Mutating a nanobody against a bacterial YlxR domain protein

The target is a bacterial YlxR domain-containing protein: MALPNWYRRCIGCGEGRDKRKMLRIVKNKGQAPELDLQQKKPGRGAYVCPNSQCVMLARKKRGLERSFRCSVDDQIYEKLIQQVSAVENRKS

The starting nanobody (VHH) is: QVQLQESGGGLVQAGGSLRLSCAASGRTSSIYATGWFRQAPGKEREFVAAILYISDYTYDADSVKGRFAISRDNAKNTVYLQMNSLKPEDTAVYYCAASDNVTITVDPDDYDYWGQGTQVTVSS

Predicted structure:
Amino acid sequence: MALPNWYRRCIGCGEGRDKRKMLRIVKNKGQAPELDLQQKKPGRGAYVCPNSQCVMLARKKRGLERSFRCSVDDQIYEKLIQQVSAVENRKS
Amino acid sequence: QVQLQESGGGLVQAGGSLRLSCAASGRTSSIYATGWFRQAPGKEREFVAAILYISDYTYDADSVKGRFAISRDNAKNTVYLQMNSLKPEDTAVYYCAASDNVTITVDPDDYDYWGQGTQVTVSS
Repeated sequence: MALPNWYRRCIGCGEGRDKRKMLRIVKNKGQAPELDLQQKKPGRGAYVCPNSQCVMLARKKRGLERSFRCSVDDQIYEKLIQQVSAVENRKS
Repeated sequence: QVQLQESGGGLVQAGGSLRLSCAASGRTSSIYATGWFRQAPGKEREFVAAILYISDYTYDADSVKGRFAISRDNAKNTVYLQMNSLKPEDTAVYYCAASDNVTITVDPDDYDYWGQGTQVTVSS
């Protein structure tokens, strides 16, 4: 049984869901990983739920490094944490 | 479970401006995107602009680029559409819509909640 093309697993919590419910980070050869808000950039994608808990867990587990099979500068994790925290604070 | 209410529509002469508001209430914590759509008589609902709450990233349809600007006020659960340099072709009912998607989409079927619409009429 094949999984739907829209199905992805969070690199933090491991839960599967619609990729459009998660942040996409894209990696291309010779380029730093970057946030892909439109989910249209070519390249290898990794997905994480849009909350601090999942981003921090992904950082602890080296989720981007494992997905991209390369070293990853911690700056992308810091950026993701900042972005999701800003949204979480609007809801308090 | 989420209610959206548009306001700010009305009659305006060509070249004028209007600001539409979309106020959200209810269980708004799951909403990550708001879009504006419009529908003129006899036409399909057309994407106008959207804002993604992550990074406040915005995307505008080509037909309104440079004339319309979407923004939001996090403190008020309100999204705005500033419409400048209005043309008779902009005449339509304008709808706001909200989604729990964290990416931009122009497809109305990807939006879970809809307002009832506000009429914008641009006279020549």

Numbering runs sequentially along each chain, with no antibody scheme. The site centres on an apolar patch formed by target L23, L37, P50, V84 and V87, which binder Y32, L52, I54 and V102 cover. On one side, CDR3 meets the target's basic R20 and K21 and its Q38–Q39 loop. On another, CDR2 and the framework meet the target helix carrying Q83 and R90. Structures and outcomes are all computed, so read each binding effect as a prediction. Each mutant is made from, and compared with, the best design so far, called the reference.

Mutant 1. Basically, V102I pushes predicted binding downward. This CDR3 valine pairs its backbone with that of target R20 and nestles among K21, M22, L23 and P50. Isoleucine keeps the hydrogen bond but loses P50, suggesting that even one extra carbon spoils the fit.

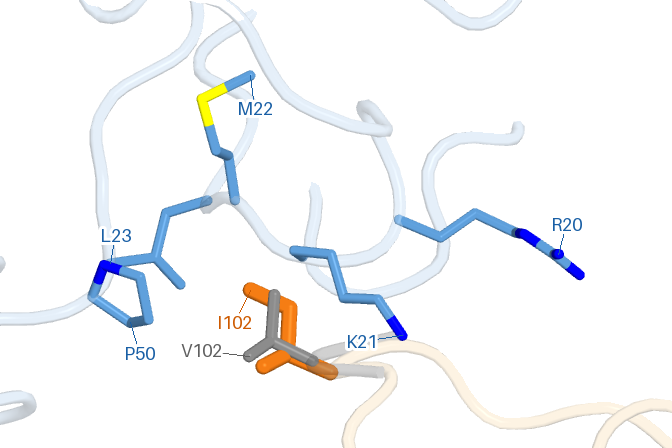
V102I beside target R20, K21, M22, L23 and P50, with the old side chain gray, the new one orange and the target residues blue. These views use one predicted model apiece and draw its polar contacts as dashes; a bond that most other predictions lack is treated as absent in the text.

Mutant 2. The model suggests that S55N+Y57N leaves affinity lower than before. In CDR2, N55 hydrogen-bonds to target Q83 and lies against it, while N57 retains target L37 but gives up the tyrosine's packing and hydrogen bond with Q38. Losing the ring may be the cost, though the mutations are not separated.

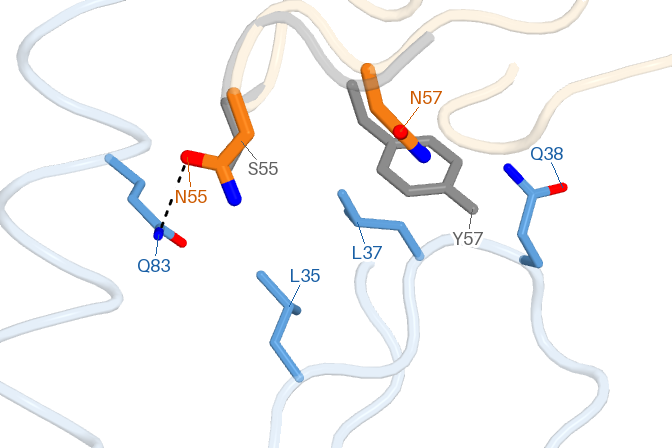
S55N+Y57N with target L35, L37, Q38 and Q83.

Mutant 3. The model says S55F+T103I strengthens the interface, and this becomes the reference. F55 keeps the backbone hydrogen bond to target Q83 and adds packing against L35 and Q83. In CDR3, I103 stays against target R20 and Q39 but loses the threonine's hydrogen bonds to the L37 and Q38 backbone, while binder I104 gains a main-chain bond to L37. Burying more apolar surface plausibly helps, but neither mutation can take sole credit.

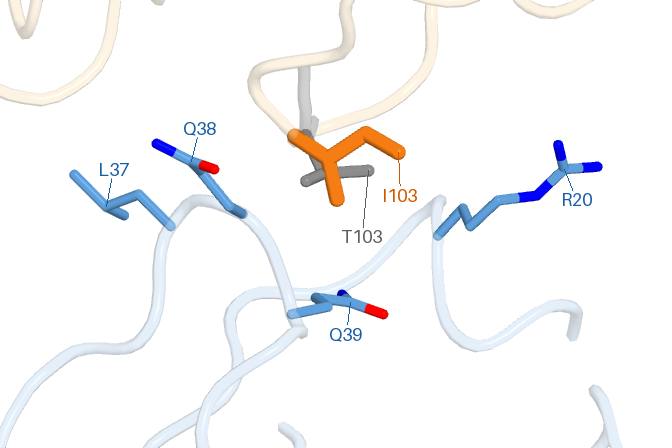
T103I with target R20, L37, Q38 and Q39.

Mutant 4. F55M moves predicted binding essentially nowhere, so F55 stays. Methionine preserves the contacts with target L35 and Q83 and also reaches L37 and K79. A large hydrophobic side chain seems sufficient here, aromatic or not.

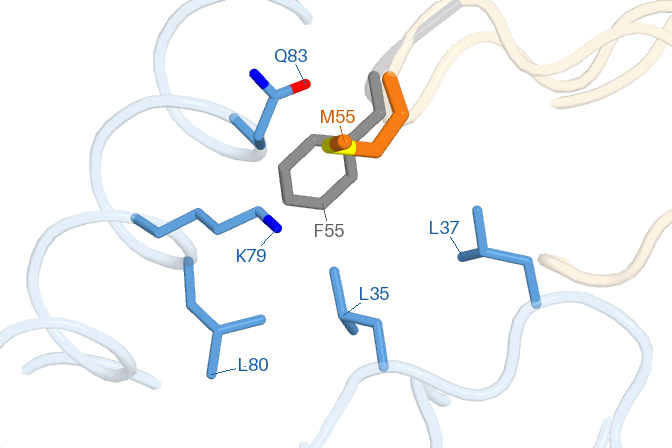
F55M among target L35, L37, K79, L80 and Q83.

Mutant 5. The model suggests that Y32I+I54N leaves affinity far lower than before. In the reference, Y32 of CDR1 lies against target P50 and V87, and I54 of CDR2 against L23, V84 and V87. The mutant cannot be placed reliably, so its contacts are unknown. Removing a ring and putting an amide on this greasy patch could each do harm.

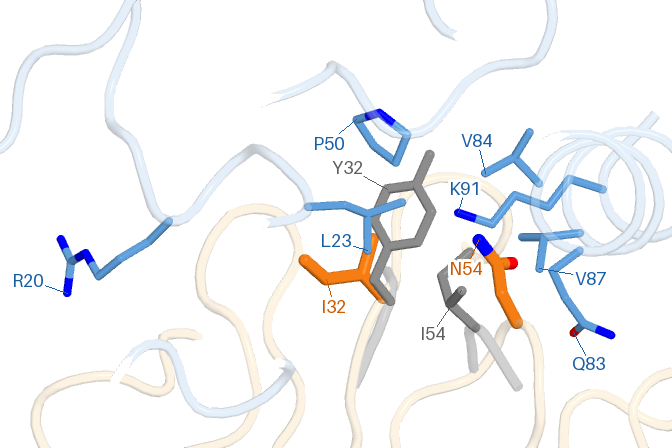
Y32I+I54N laid onto the reference pose, near target L23, P50, V84 and V87.

Mutant 6. In the model, L52R strengthens the interface, and it is carried forward. This CDR2 arginine still leans on target L37, as leucine does, and adds a hydrogen bond to Q38. Its aliphatic stem and polar tip appear well matched to that pair. Farther off, the backbones of binder T28, S29 and I31 gain hydrogen bonds to target R90, which is no longer near the like charge of binder R72, so some benefit may be indirect.

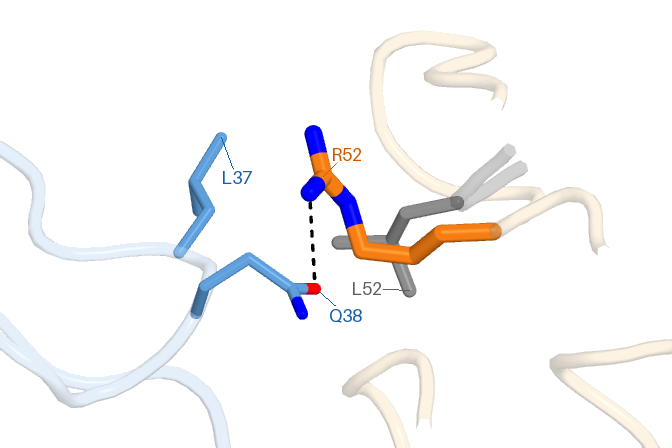
L52R next to target L37 and Q38.

Mutant 7. S29L+I104T pushes computed binding sharply downward. L29 in CDR1 keeps its backbone bond to target R90 and adds packing there, but T104 in CDR3 loses the backbone bond to target Q38 and only grazes it. Binder I54 also comes away from target Q83, V84 and V87. That loosening of the core may explain the drop, though either mutation could be responsible.

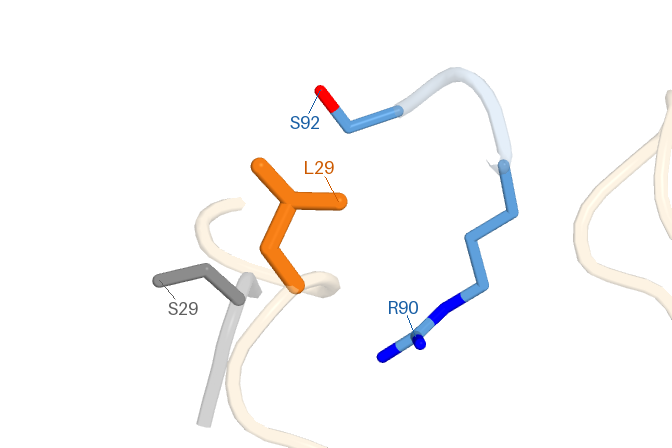
S29L with target R90 and S92.

Mutant 8. The model suggests that I54L leaves affinity about where it was, and I54 is kept. Leucine touches the same target residues, L23, Q83, V84 and V87, although binder Y53 slips off V87 and binder V102 off L23. The patch apparently accepts either shape of aliphatic side chain.

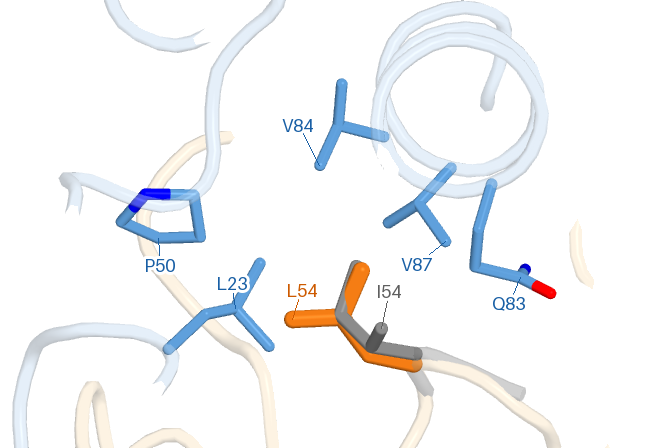
I54L among target L23, P50, Q83, V84 and V87.

Mutant 9. The model says V102L weakens the interface. Leucine retains the backbone bond to target R20 and the packing with K21, M22, L23 and P50, so the contacts do not explain the loss. With isoleucine also worse, the simplest inference is that the space suits valine's smaller size.

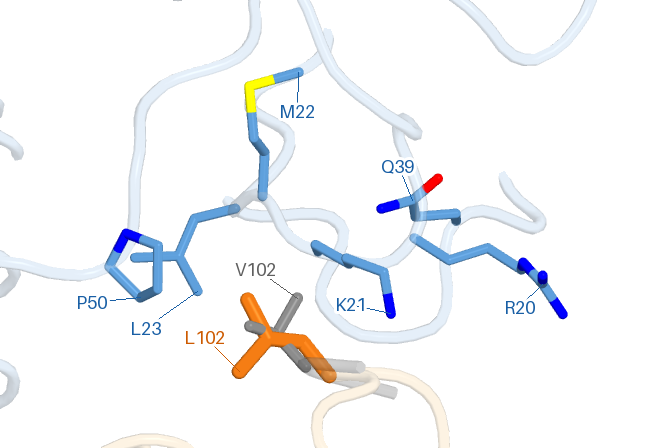
V102L with target R20, K21, M22, L23 and P50.

Mutant 10. Basically, I54L+F55D pushes predicted binding downward. Here the reference F55 spans target L35, L37, K79 and Q83, whereas aspartate keeps only L37. Binder L54 trades packing with target Q83 and V84 for L37 and a backbone bond to Q83. Since I54L alone is about neutral, the likelier cause is a short, charged side chain facing the target's leucines.

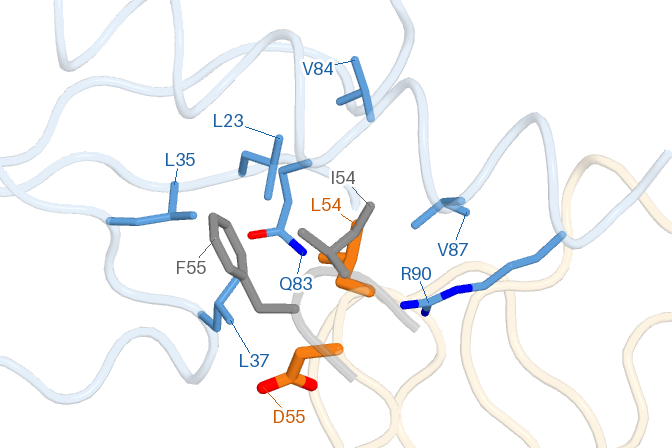
I54L+F55D with target L23, L35, L37, Q83, V84 and V87.

Mutant 11. Y32R+D110F is predicted to leave affinity far lower than before. The reference Y32 covers target P50 and V87 and hydrogen-bonds to the P50 backbone, while D110 in CDR3 forms a salt bridge with target R20. No dependable binding mode emerges for the mutant. A charge on the apolar patch and the loss of the acid are both plausible causes.

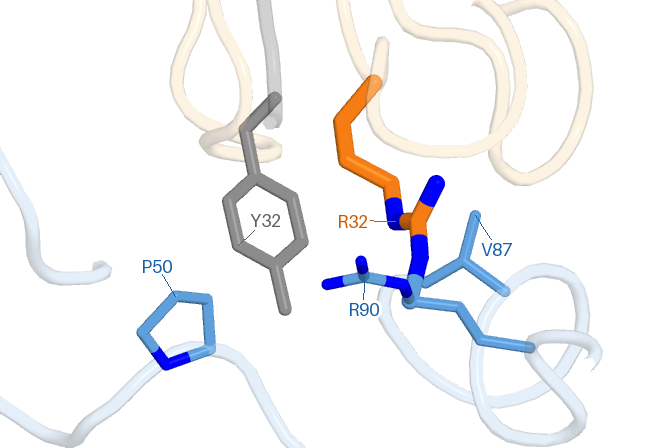
Y32R near target P50, V87 and R90.

Mutant 12. The model says T105S leaves the interface essentially intact, and the reference stands. This CDR3 threonine only brushes target R20, and serine makes no lasting contact, so the missing methyl probably has little to do.

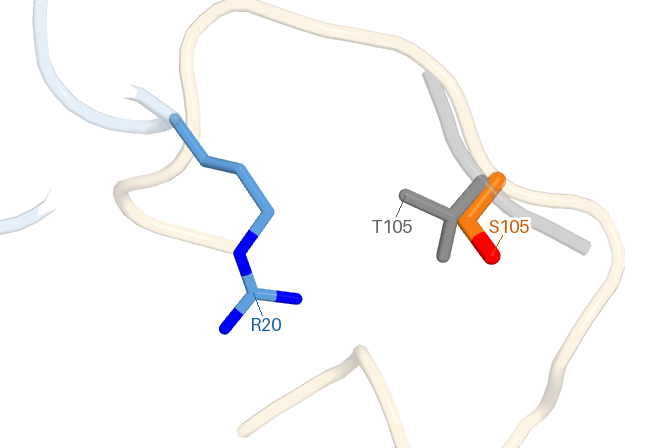
T105S with target R20.

Mutant 13. I104V hardly moves predicted binding and is not kept. Both residues hydrogen-bond to target Q38 through the binder backbone, an interaction that should tolerate a slightly shorter side chain.

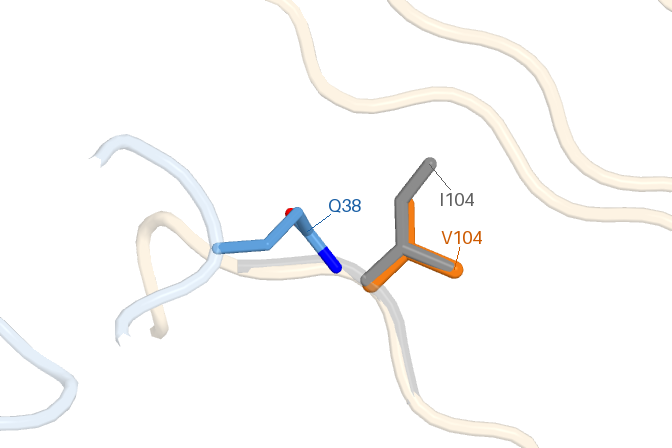
I104V beside target Q38.

Mutant 14. The model suggests that R52N leaves affinity lower than before. Asparagine loses both the packing with target L37 and the hydrogen bond to Q38, and binder I54 and F55 each give up an interaction with target Q83. Binder Y57 picks up L37, evidently without compensating. Polarity seems to be of little use here without reach.

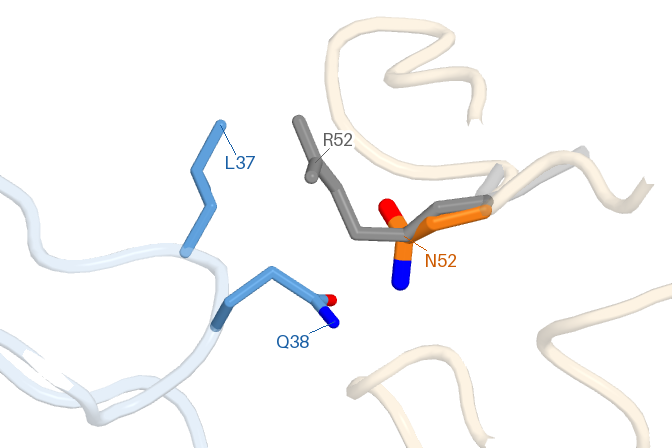
R52N with target L37 and Q38.

Mutant 15. In the model, N101D leaves the interface about as strong as before, so the reference is unchanged. This CDR3 residue still rests on target R20 and now forms salt bridges with R20 and K21. The charges match, but the cost of stripping water from them may cancel the attraction.

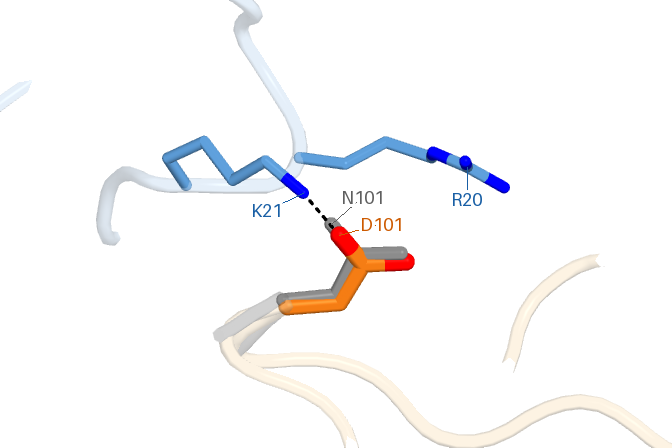
N101D facing target R20 and K21.

Mutant 16. N101F pushes predicted binding upward and joins the reference. Where asparagine rests on target R20 alone, phenylalanine lies against both R20 and K21. Their long aliphatic stems offer a surface for a ring, perhaps with cation–π attraction as well, which may be why it does better than aspartate.

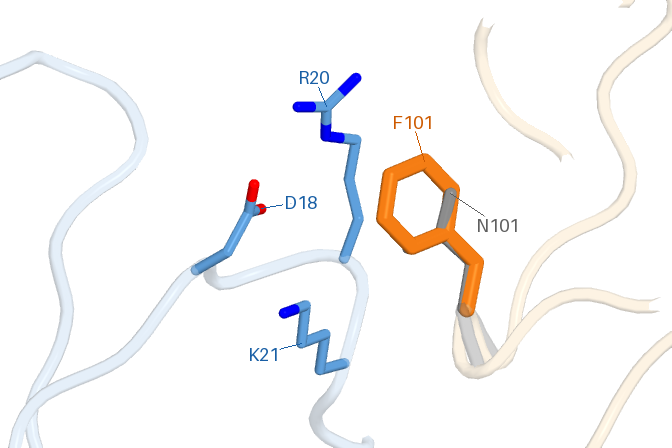
N101F with target D18, R20 and K21.

Mutant 17. The model suggests that D100E+F101G leaves affinity lower than before. In CDR3, E100 keeps the salt bridge to target K21 but loses the packing, and G101 scarcely reaches R20 or K21. The CDR1 backbone bonds to target R90 disappear too. Removing the ring is a reasonable suspect, although the longer acid may contribute.

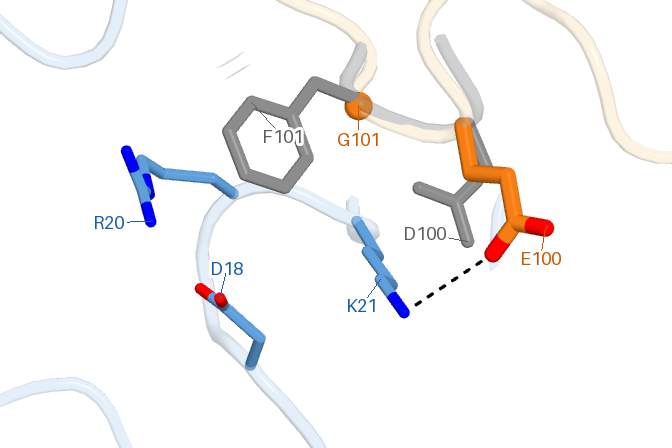
D100E+F101G with target D18, R20 and K21.

The best design overall is mutant 16, which carries L52R+S55F+N101F+T103I. It is predicted to bind far better than the starting nanobody, with a confidently modelled interface.

Its sequence is: QVQLQESGGGLVQAGGSLRLSCAASGRTSSIYATGWFRQAPGKEREFVAAIRYIFDYTYDADSVKGRFAISRDNAKNTVYLQMNSLKPEDTAVYYCAASDFVIITVDPDDYDYWGQGTQVTVSS

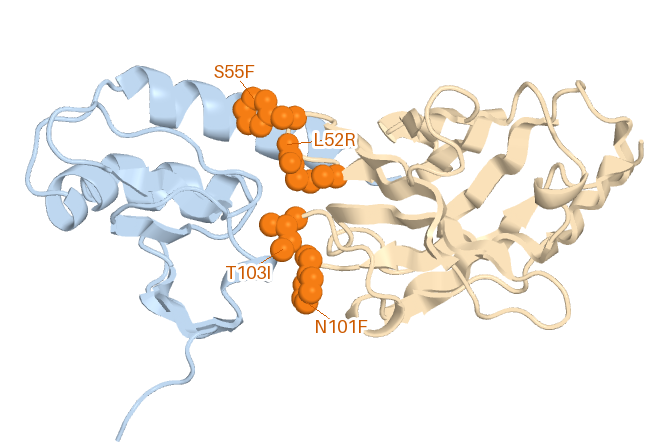
The final complex, with the target pale blue, the binder pale orange and the side chains that differ from the start as orange spheres.

The predictions favor a hydrophobic centre built from binder Y32, I54 and V102 over target L23, P50, V84 and V87. Position 54 accepts isoleucine or leucine, while 102 prefers valine to either. Y32 is best left alone, though it is only changed alongside other mutations. Beside this core, binder position 55 suits a large apolar residue, phenylalanine or methionine, against target L35, L37 and Q83.

At the rim, they favor side chains that can lie along the target's polar residues: arginine at binder 52, reaching across L37 to Q38, and phenylalanine at 101 against R20 and K21. Isoleucine at 103 fits this pattern, although its own contribution is not isolated. The best design also keeps the salt bridge from binder D100 to target K21, and backbone hydrogen bonds from V102 to target R20, I104 to target Q38, and CDR1 to target R90.

The predictions argue against enlarging binder 102, putting a short amide at 52 and, on the evidence of paired mutations, placing polar or charged residues at 32, 54 or 55. Trimming a methyl at 104 or 105 changes little, as does adding an acid at 101, even directly opposite the target's positive charges.